# A minibinder for V-type ATP synthase subunit F

The target is subunit F of the V-type ATP synthase from a Candidatus Woesearchaeota archaeon, possibly just one domain of it. Its site is a largely hydrophobic surface of strands flanked by helices, which a 65-residue, three-helix binder covers mainly with helices 2 and 3.

Target sequence: MELAVIGREDFCLGFSLAGVRNVFETESPADSLGKVFENAGVGVVVFDESLAEKLDEFEKAKIEASVMPVFVMLSLKEERDDLKRMIKKTLGIEL

Starting binder: NSNVLDDIRRRLRAAGGGSPKALVDALLELAEELQRTDDPEERREIKALMREVAQLIFDEARKQQ

Predicted structure:
Amino acid sequence: MELAVIGREDFCLGFSLAGVRNVFETESPADSLGKVFENAGVGVVVFDESLAEKLDEFEKAKIEASVMPVFVMLSLKEERDDLKRMIKKTLGIEL
Amino acid sequence: NSNVLDDIRRRLRAAGGGSPKALVDALLELAEELQRTDDPEERREIKALMREVAQLIFDEARKQQ
């Protein structure tokens, strides 16, 4: 399975730098959702949570209910020592 | 099941968060484990870990630019 990313410019740039190939940079996510649902190779979609306000309730419900692909709603925060501590605490990873 | 999650957590700890590529691989492994998991609480735990790995992918990739 493959990873796809749907998000605004800065969100997508980070994942592109990580080598993710299925990157959908957009301010209007509805078309990108259609494309990822049509692509059977995509098993995970990382979705820029700042775009969630652009979705109607049917689109939100579809994302939440989707098993394949599974959606990971991610809200970017500024990197700070506090955020790294929270991630370390949750995952048990030393940063 | 829970052993797979512990193995992934241990690998991420050993790599110190890992390279962005290793983190993407870990995210895909978690997605595969989620597909094999029916228990709602275990699915929730897998999804929470997936969010944290996705955050790490972004953070680590930006450090290397």
């Amino acid at each position: 399975m493959e990873l796809a990313v749907i998000g605004r410019e800065d969100f997508c740039l980070g994942f592109s730098l990580a080598g993710v190939r299925n990157v959908f940079e957009t301010e209007s996510p509805a078309d990108s959702l259609g494309k990822v649902f049509e692509n059977a190779g995509v098993g995970v979609v990382v979705f820029d949570e700042s775009l969630a306000e652009k979705l109607d309730e049917f689109e939100k419900a579809k994302i939440e209910a989707s098993v394949m692909p599974v959606f990971v709603m991610l809200s970017l925060k500024e990197e700070r020592d506090d955020l790294k501590r929270m991630i370390k605490k949750t995952l048990g990873i030393e940063l | 099941n829970s052993n797979v999650l512990d193995d992934i957590r241990r690998r991420l700890r050993a790599a110190g968060g890992g390279s962005p590529k290793a983190l993407v691989d870990a995210l895909l492994e978690l997605a595969e484990e989620l597909q094999r998991t029916d228990d709602p609480e275990e699915r929730r735990e897998i999804k929470a870990l997936m969010r944290e790995v996705a955050q790490l992918i972004f953070d680590e990739a930006r450090k290397q630019q």

All structures and binding outcomes here are computed, and none has been checked by experiment. Each design mutates the incumbent, the best binder so far, and is compared with it.

## Helix 2 and the target's strands

Introduced into the starting binder, L to R at position 27 is a large setback for predicted binding. The leucine in helix 2 rests against target L3 and V44, whereas the arginine variant cannot be placed reliably. Burying a charge among these hydrophobic side chains is probably too costly.

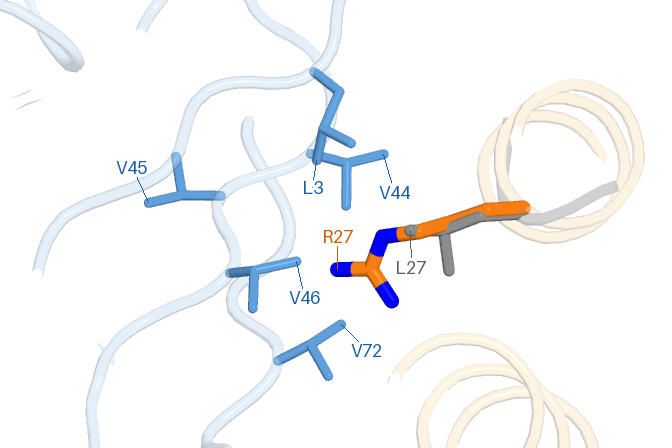
L to R at position 27, overlaid on the incumbent's pose near target L3 and V44, with the old side chain gray, the new one orange and target residues blue. Dashes in these pictures mark polar contacts in a single prediction; the description keeps to bonds found in a majority of the models.

Pairing G to L at position 16 with L to R at position 27 brings a large predicted loss. Binder G16 lies in a loop with no regular target contact, and the complex is again uncertain. The arginine suffices for such a loss, so little can be learned about position 16.

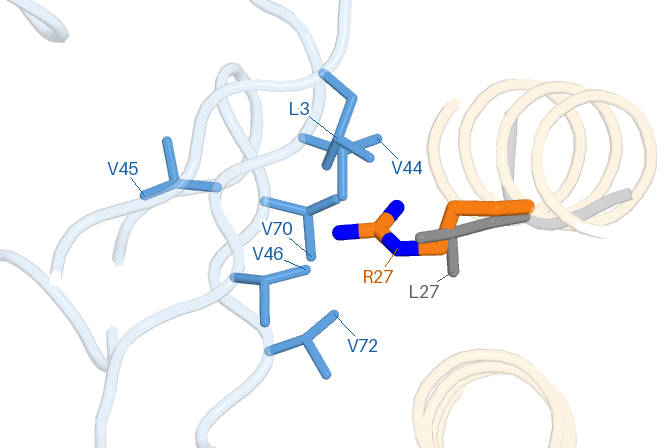
L to R at position 27, overlaid on the incumbent's pose near target L3, V44 and V46.

## Helix 3 across the site

Given R to K at position 51, predicted binding stays level. Either side chain leans on target V72, suggesting that the hydrocarbon stem they share is enough. Binder R9 gains a hydrogen bond to the backbone of target T90, but the incumbent stays.

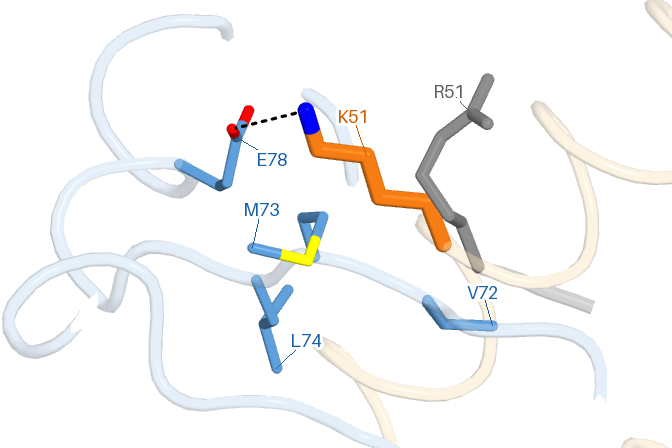
R to K at position 51, beside target V72 and L74.

For F to A at position 58 with D to E at position 59, the predicted call is no change. The phenylalanine spans target F11, G14, F15 and L76; alanine keeps only F15 and L76, and the new glutamate grazes target L83. Binder A61 leaves target A18, while new contacts from binder R9 to target T90 and binder A31 to target V44 may compensate.

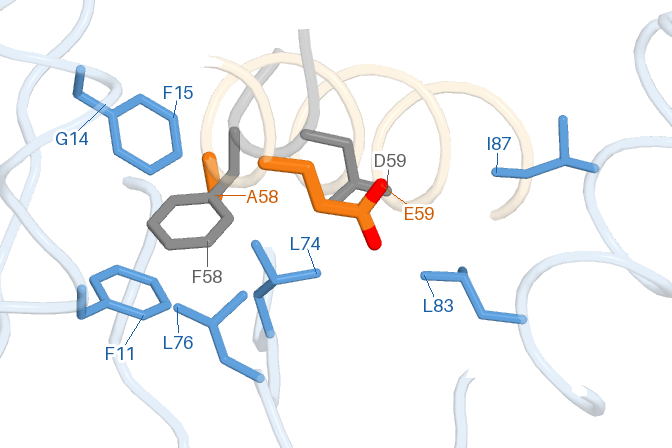
F to A at position 58 and D to E at position 59, near target F11, F15, L76 and L83.

E to K at position 32 with A to G at position 54 is a large setback for modelled binding. Position 32 contacts target M1 with either charge. Glycine, however, gives up the alanine's contact with target V46 and only brushes F15 and L74, while binder Q55 loses target L74. A cavity and a floppier helix are plausible causes, though the charge reversal may contribute.

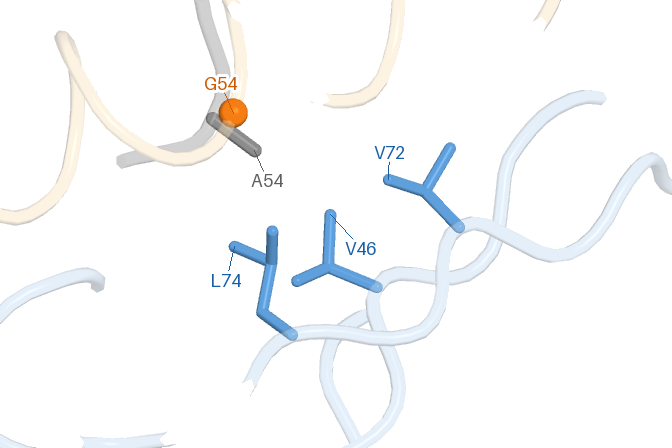
A to G at position 54, near target V46, V72 and L74.

The predicted outcome of D to E at position 59 alone is no change. Neither acid holds a consistent target contact here. This suggests that the glutamate was not hiding a large penalty from the earlier alanine at 58.

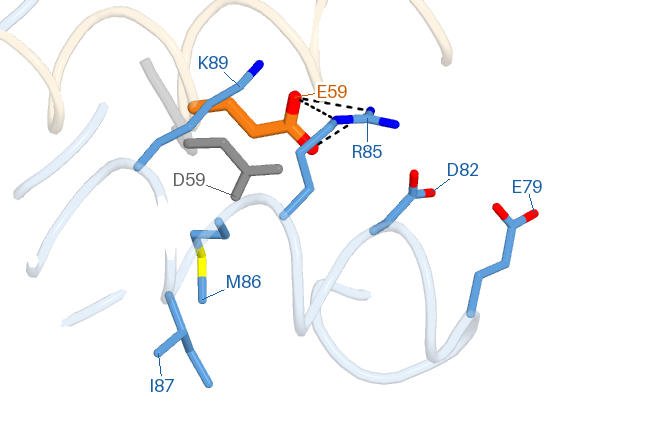
D to E at position 59, with target D82, R85, M86 and I87.

With M to V at position 50, predicted binding drops. Methionine reaches target V44 and V72, but valine retains only V72. Shorter reach and a branched shape less suited to helices likely outweigh the contacts gained by binder A31 and A54.

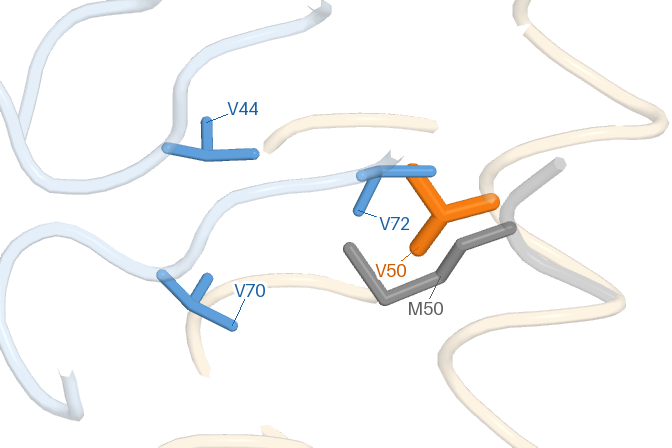
M to V at position 50, facing target V44, V70 and V72.

For Q to R at position 55, the predicted call is enhanced binding. Glutamine lies against target L74 and I87; arginine keeps L74, trades I87 for L76 and hydrogen bonds to the backbone of S75. Its long stem and polar tip appear to suit this edge of the strand, and this design becomes the incumbent.

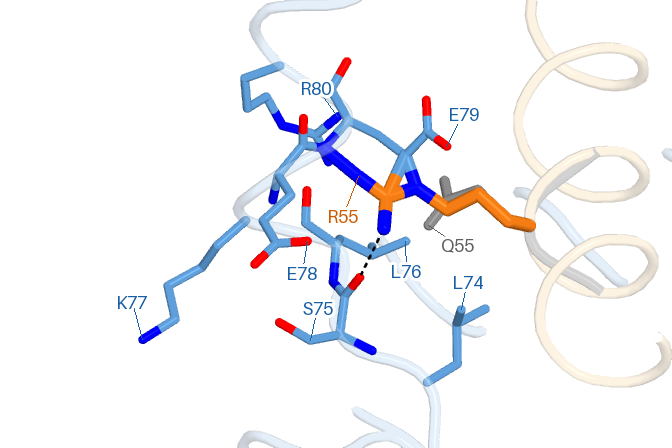
Q to R at position 55, alongside target L74, S75 and L76.

## The rim and the core

Introduced into the new incumbent, Q to N at position 35 is neutral for predicted binding. Glutamine in helix 2 hydrogen bonds to the backbone of target V67, while the shorter asparagine only skims M1, V67 and M68. Binder R55 also loses its bond to target S75, so neither bond seems essential here. The incumbent stays.

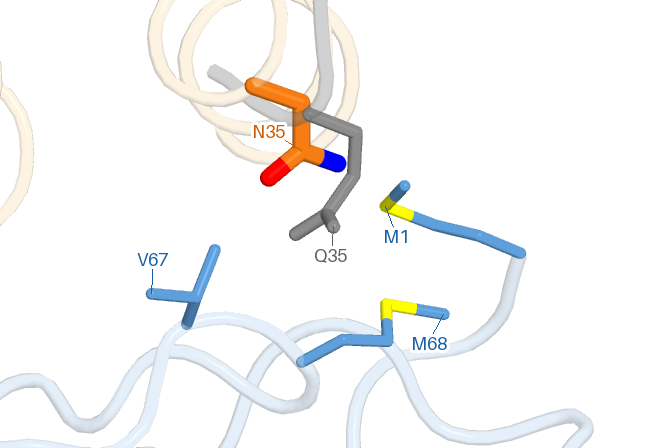
Q to N at position 35, near target M1, V67 and M68.

V to N at position 24 with A to Y at position 54 causes a large predicted loss. Binder V24 lightly contacts target L3, A18 and V20, and binder A54 nestles against target V46. The variant has no dependable placement. Tyrosine may overfill the space and asparagine may sit poorly among hydrophobic neighbors, but their effects cannot be separated.

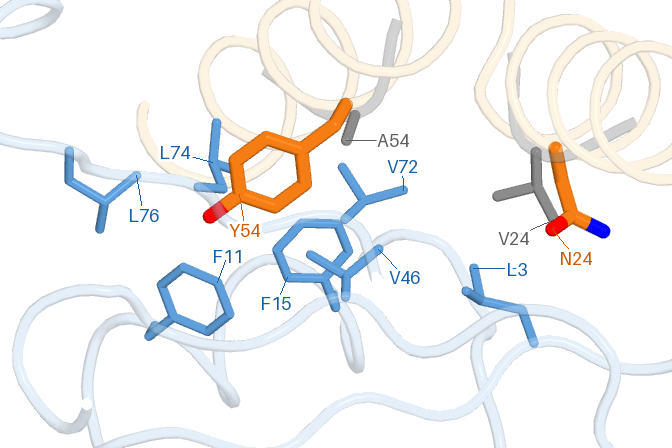
A to Y at position 54 and V to N at position 24, overlaid on the incumbent's pose near target L3, F15 and V46.

Given A to G at position 61 with R to K at position 62, predicted binding rises. Near the end of helix 3, glycine loosens the alanine's contacts with target L17 and A18. Binder R62 sits near the like charge of target R80, whereas lysine forms a salt bridge with target D10 and rests on G14. Better charge placement may outweigh those looser contacts and the loss of binder R55's bond to target S75, although neither mutation is tested alone. Both carry forward.

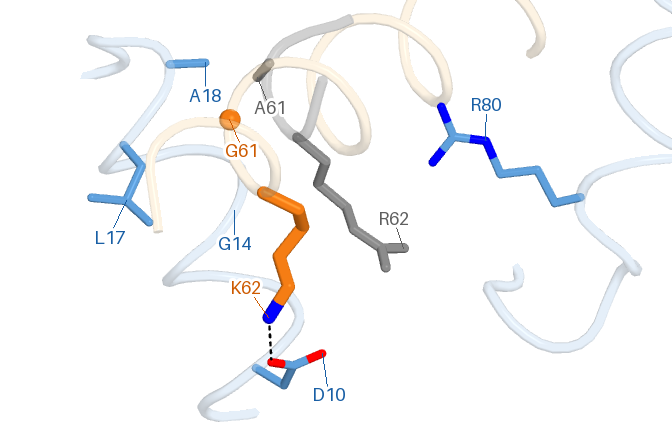
A to G at position 61 and R to K at position 62, among target D10, G14, L17, A18 and R80.

## Helix 1 and the target's C-terminal region

For R to Y at position 13 with D to N at position 59, the predicted call is no change. In this comparison neither residue at 13, in helix 1, engages the target consistently, and asparagine drops the aspartate's contact with target R80. Binder R55 regains its bond to target S75, perhaps offsetting lost contacts with target L76, I87 and L91. The incumbent stays.

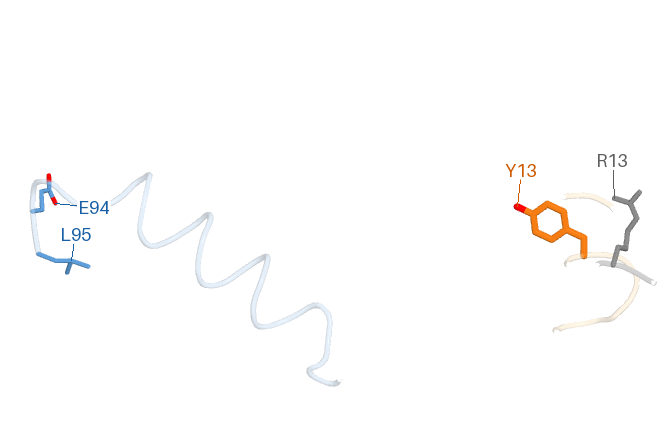
R to Y at position 13, near target E94 and L95.

## The loop at V67 and the patch around L83

Introduced into the incumbent carrying G61 and K62, Q to N at position 35 is neutral for modelled binding. The hydrogen bond to target V67 again fades to a faint contact, and the mutation is not kept.

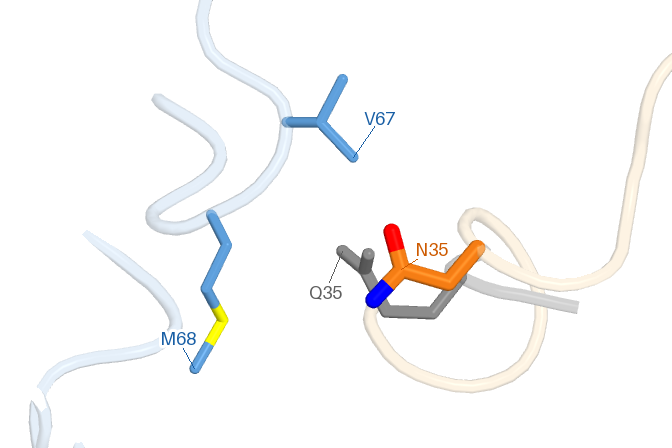
Q to N at position 35, beside target V67 and M68.

The predicted outcome of R to A at position 55 is an improvement. In the incumbent, arginine contacts target L74, L76 and L83 without bonding to S75; alanine keeps only L83. Binder R13 now hydrogen bonds to the backbone of target T90 and meets L91, and binder E52 also bonds to T90, although binder K62 loses its salt bridge to target D10. The small residue may let the binder settle toward the target's C-terminal helix. Since arginine earlier beats glutamine, size alone cannot explain this position. This design becomes the incumbent.

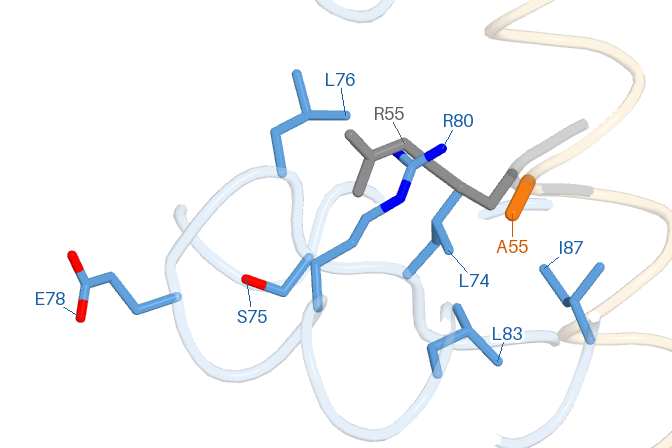
R to A at position 55, near target L74, L76 and L83.

## Contacts at T90 and V67

With R to Y at position 9, predicted binding drops. Arginine in helix 1 lies along target T90 and L91, while tyrosine reaches only T90. Binder R13 loses its backbone bond to target T90, binder E52 its packing there, and binder L56 its contact with target I93. The rigid ring probably disturbs this cluster.

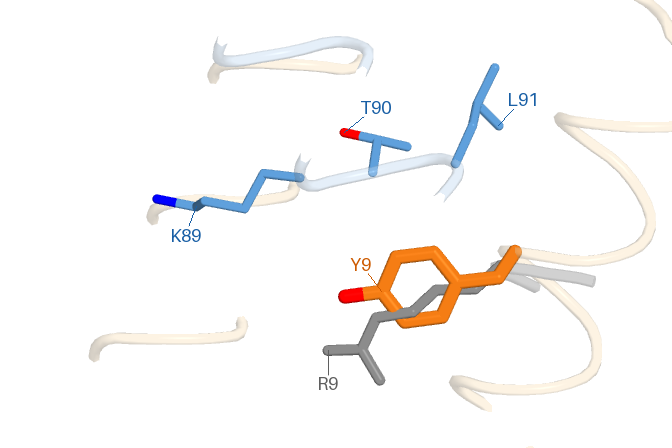
R to Y at position 9, next to target K89, T90 and L91.

For Q to N at position 35 on the A55 incumbent, the predicted call is reduced binding. The bond to target V67 disappears as before, while binder R13 gains one to the backbone of target L91 and binder L28 reaches target V44. These contacts do not explain why a previously tolerated mutation now has a cost.

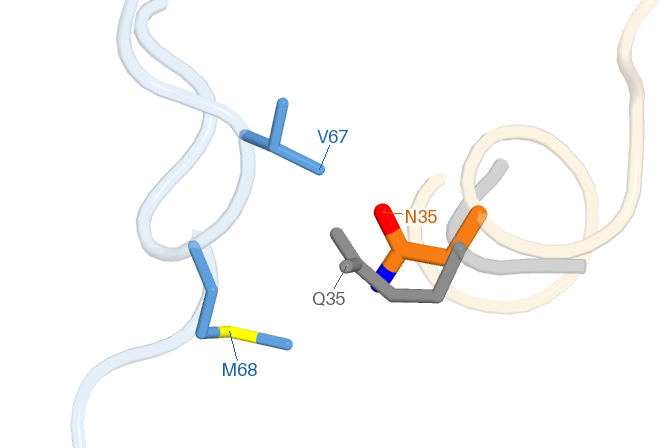
Q to N at position 35, with target V67 and M68.

## The whole interface

The best design differs from the start by Q to A at position 55, A to G at position 61 and R to K at position 62. Its modelled interface is confident, and it is predicted to bind far better than the starting binder.

Final binder: NSNVLDDIRRRLRAAGGGSPKALVDALLELAEELQRTDDPEERREIKALMREVAALIFDEGKKQQ

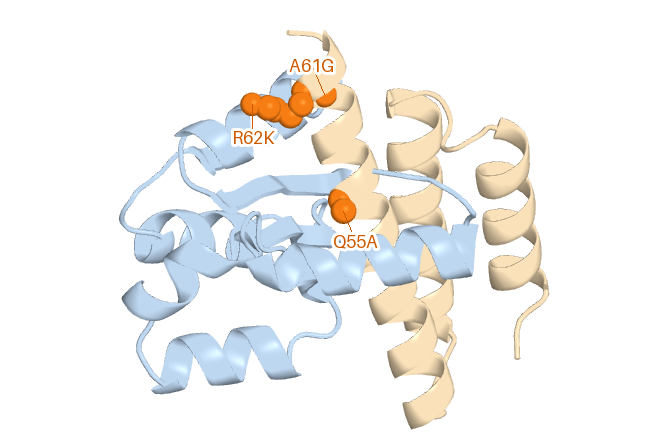
The final complex, with the target pale blue, the binder pale orange and the side chains that differ from the start as orange spheres.

The predictions favor a hydrophobic core over target L3, V44, V46 and V72: leucine at binder position 27, the reach of methionine at 50 and, on evidence from paired mutations only, alanine at 54. Binder F58 covers the patch around target F15, though alanine is tolerated there alongside E59. Position 51 accepts arginine or lysine.

Around that core, they favor alanine at binder position 55, G61 and K62 as a pair, R9 with R13 and E52 against the target's helix around T90, and a glutamine at 35 long enough to reach the backbone of target V67. They argue against arginine at 27, valine at 50, tyrosine at 9, and the pairs K32 with G54 and N24 with Y54.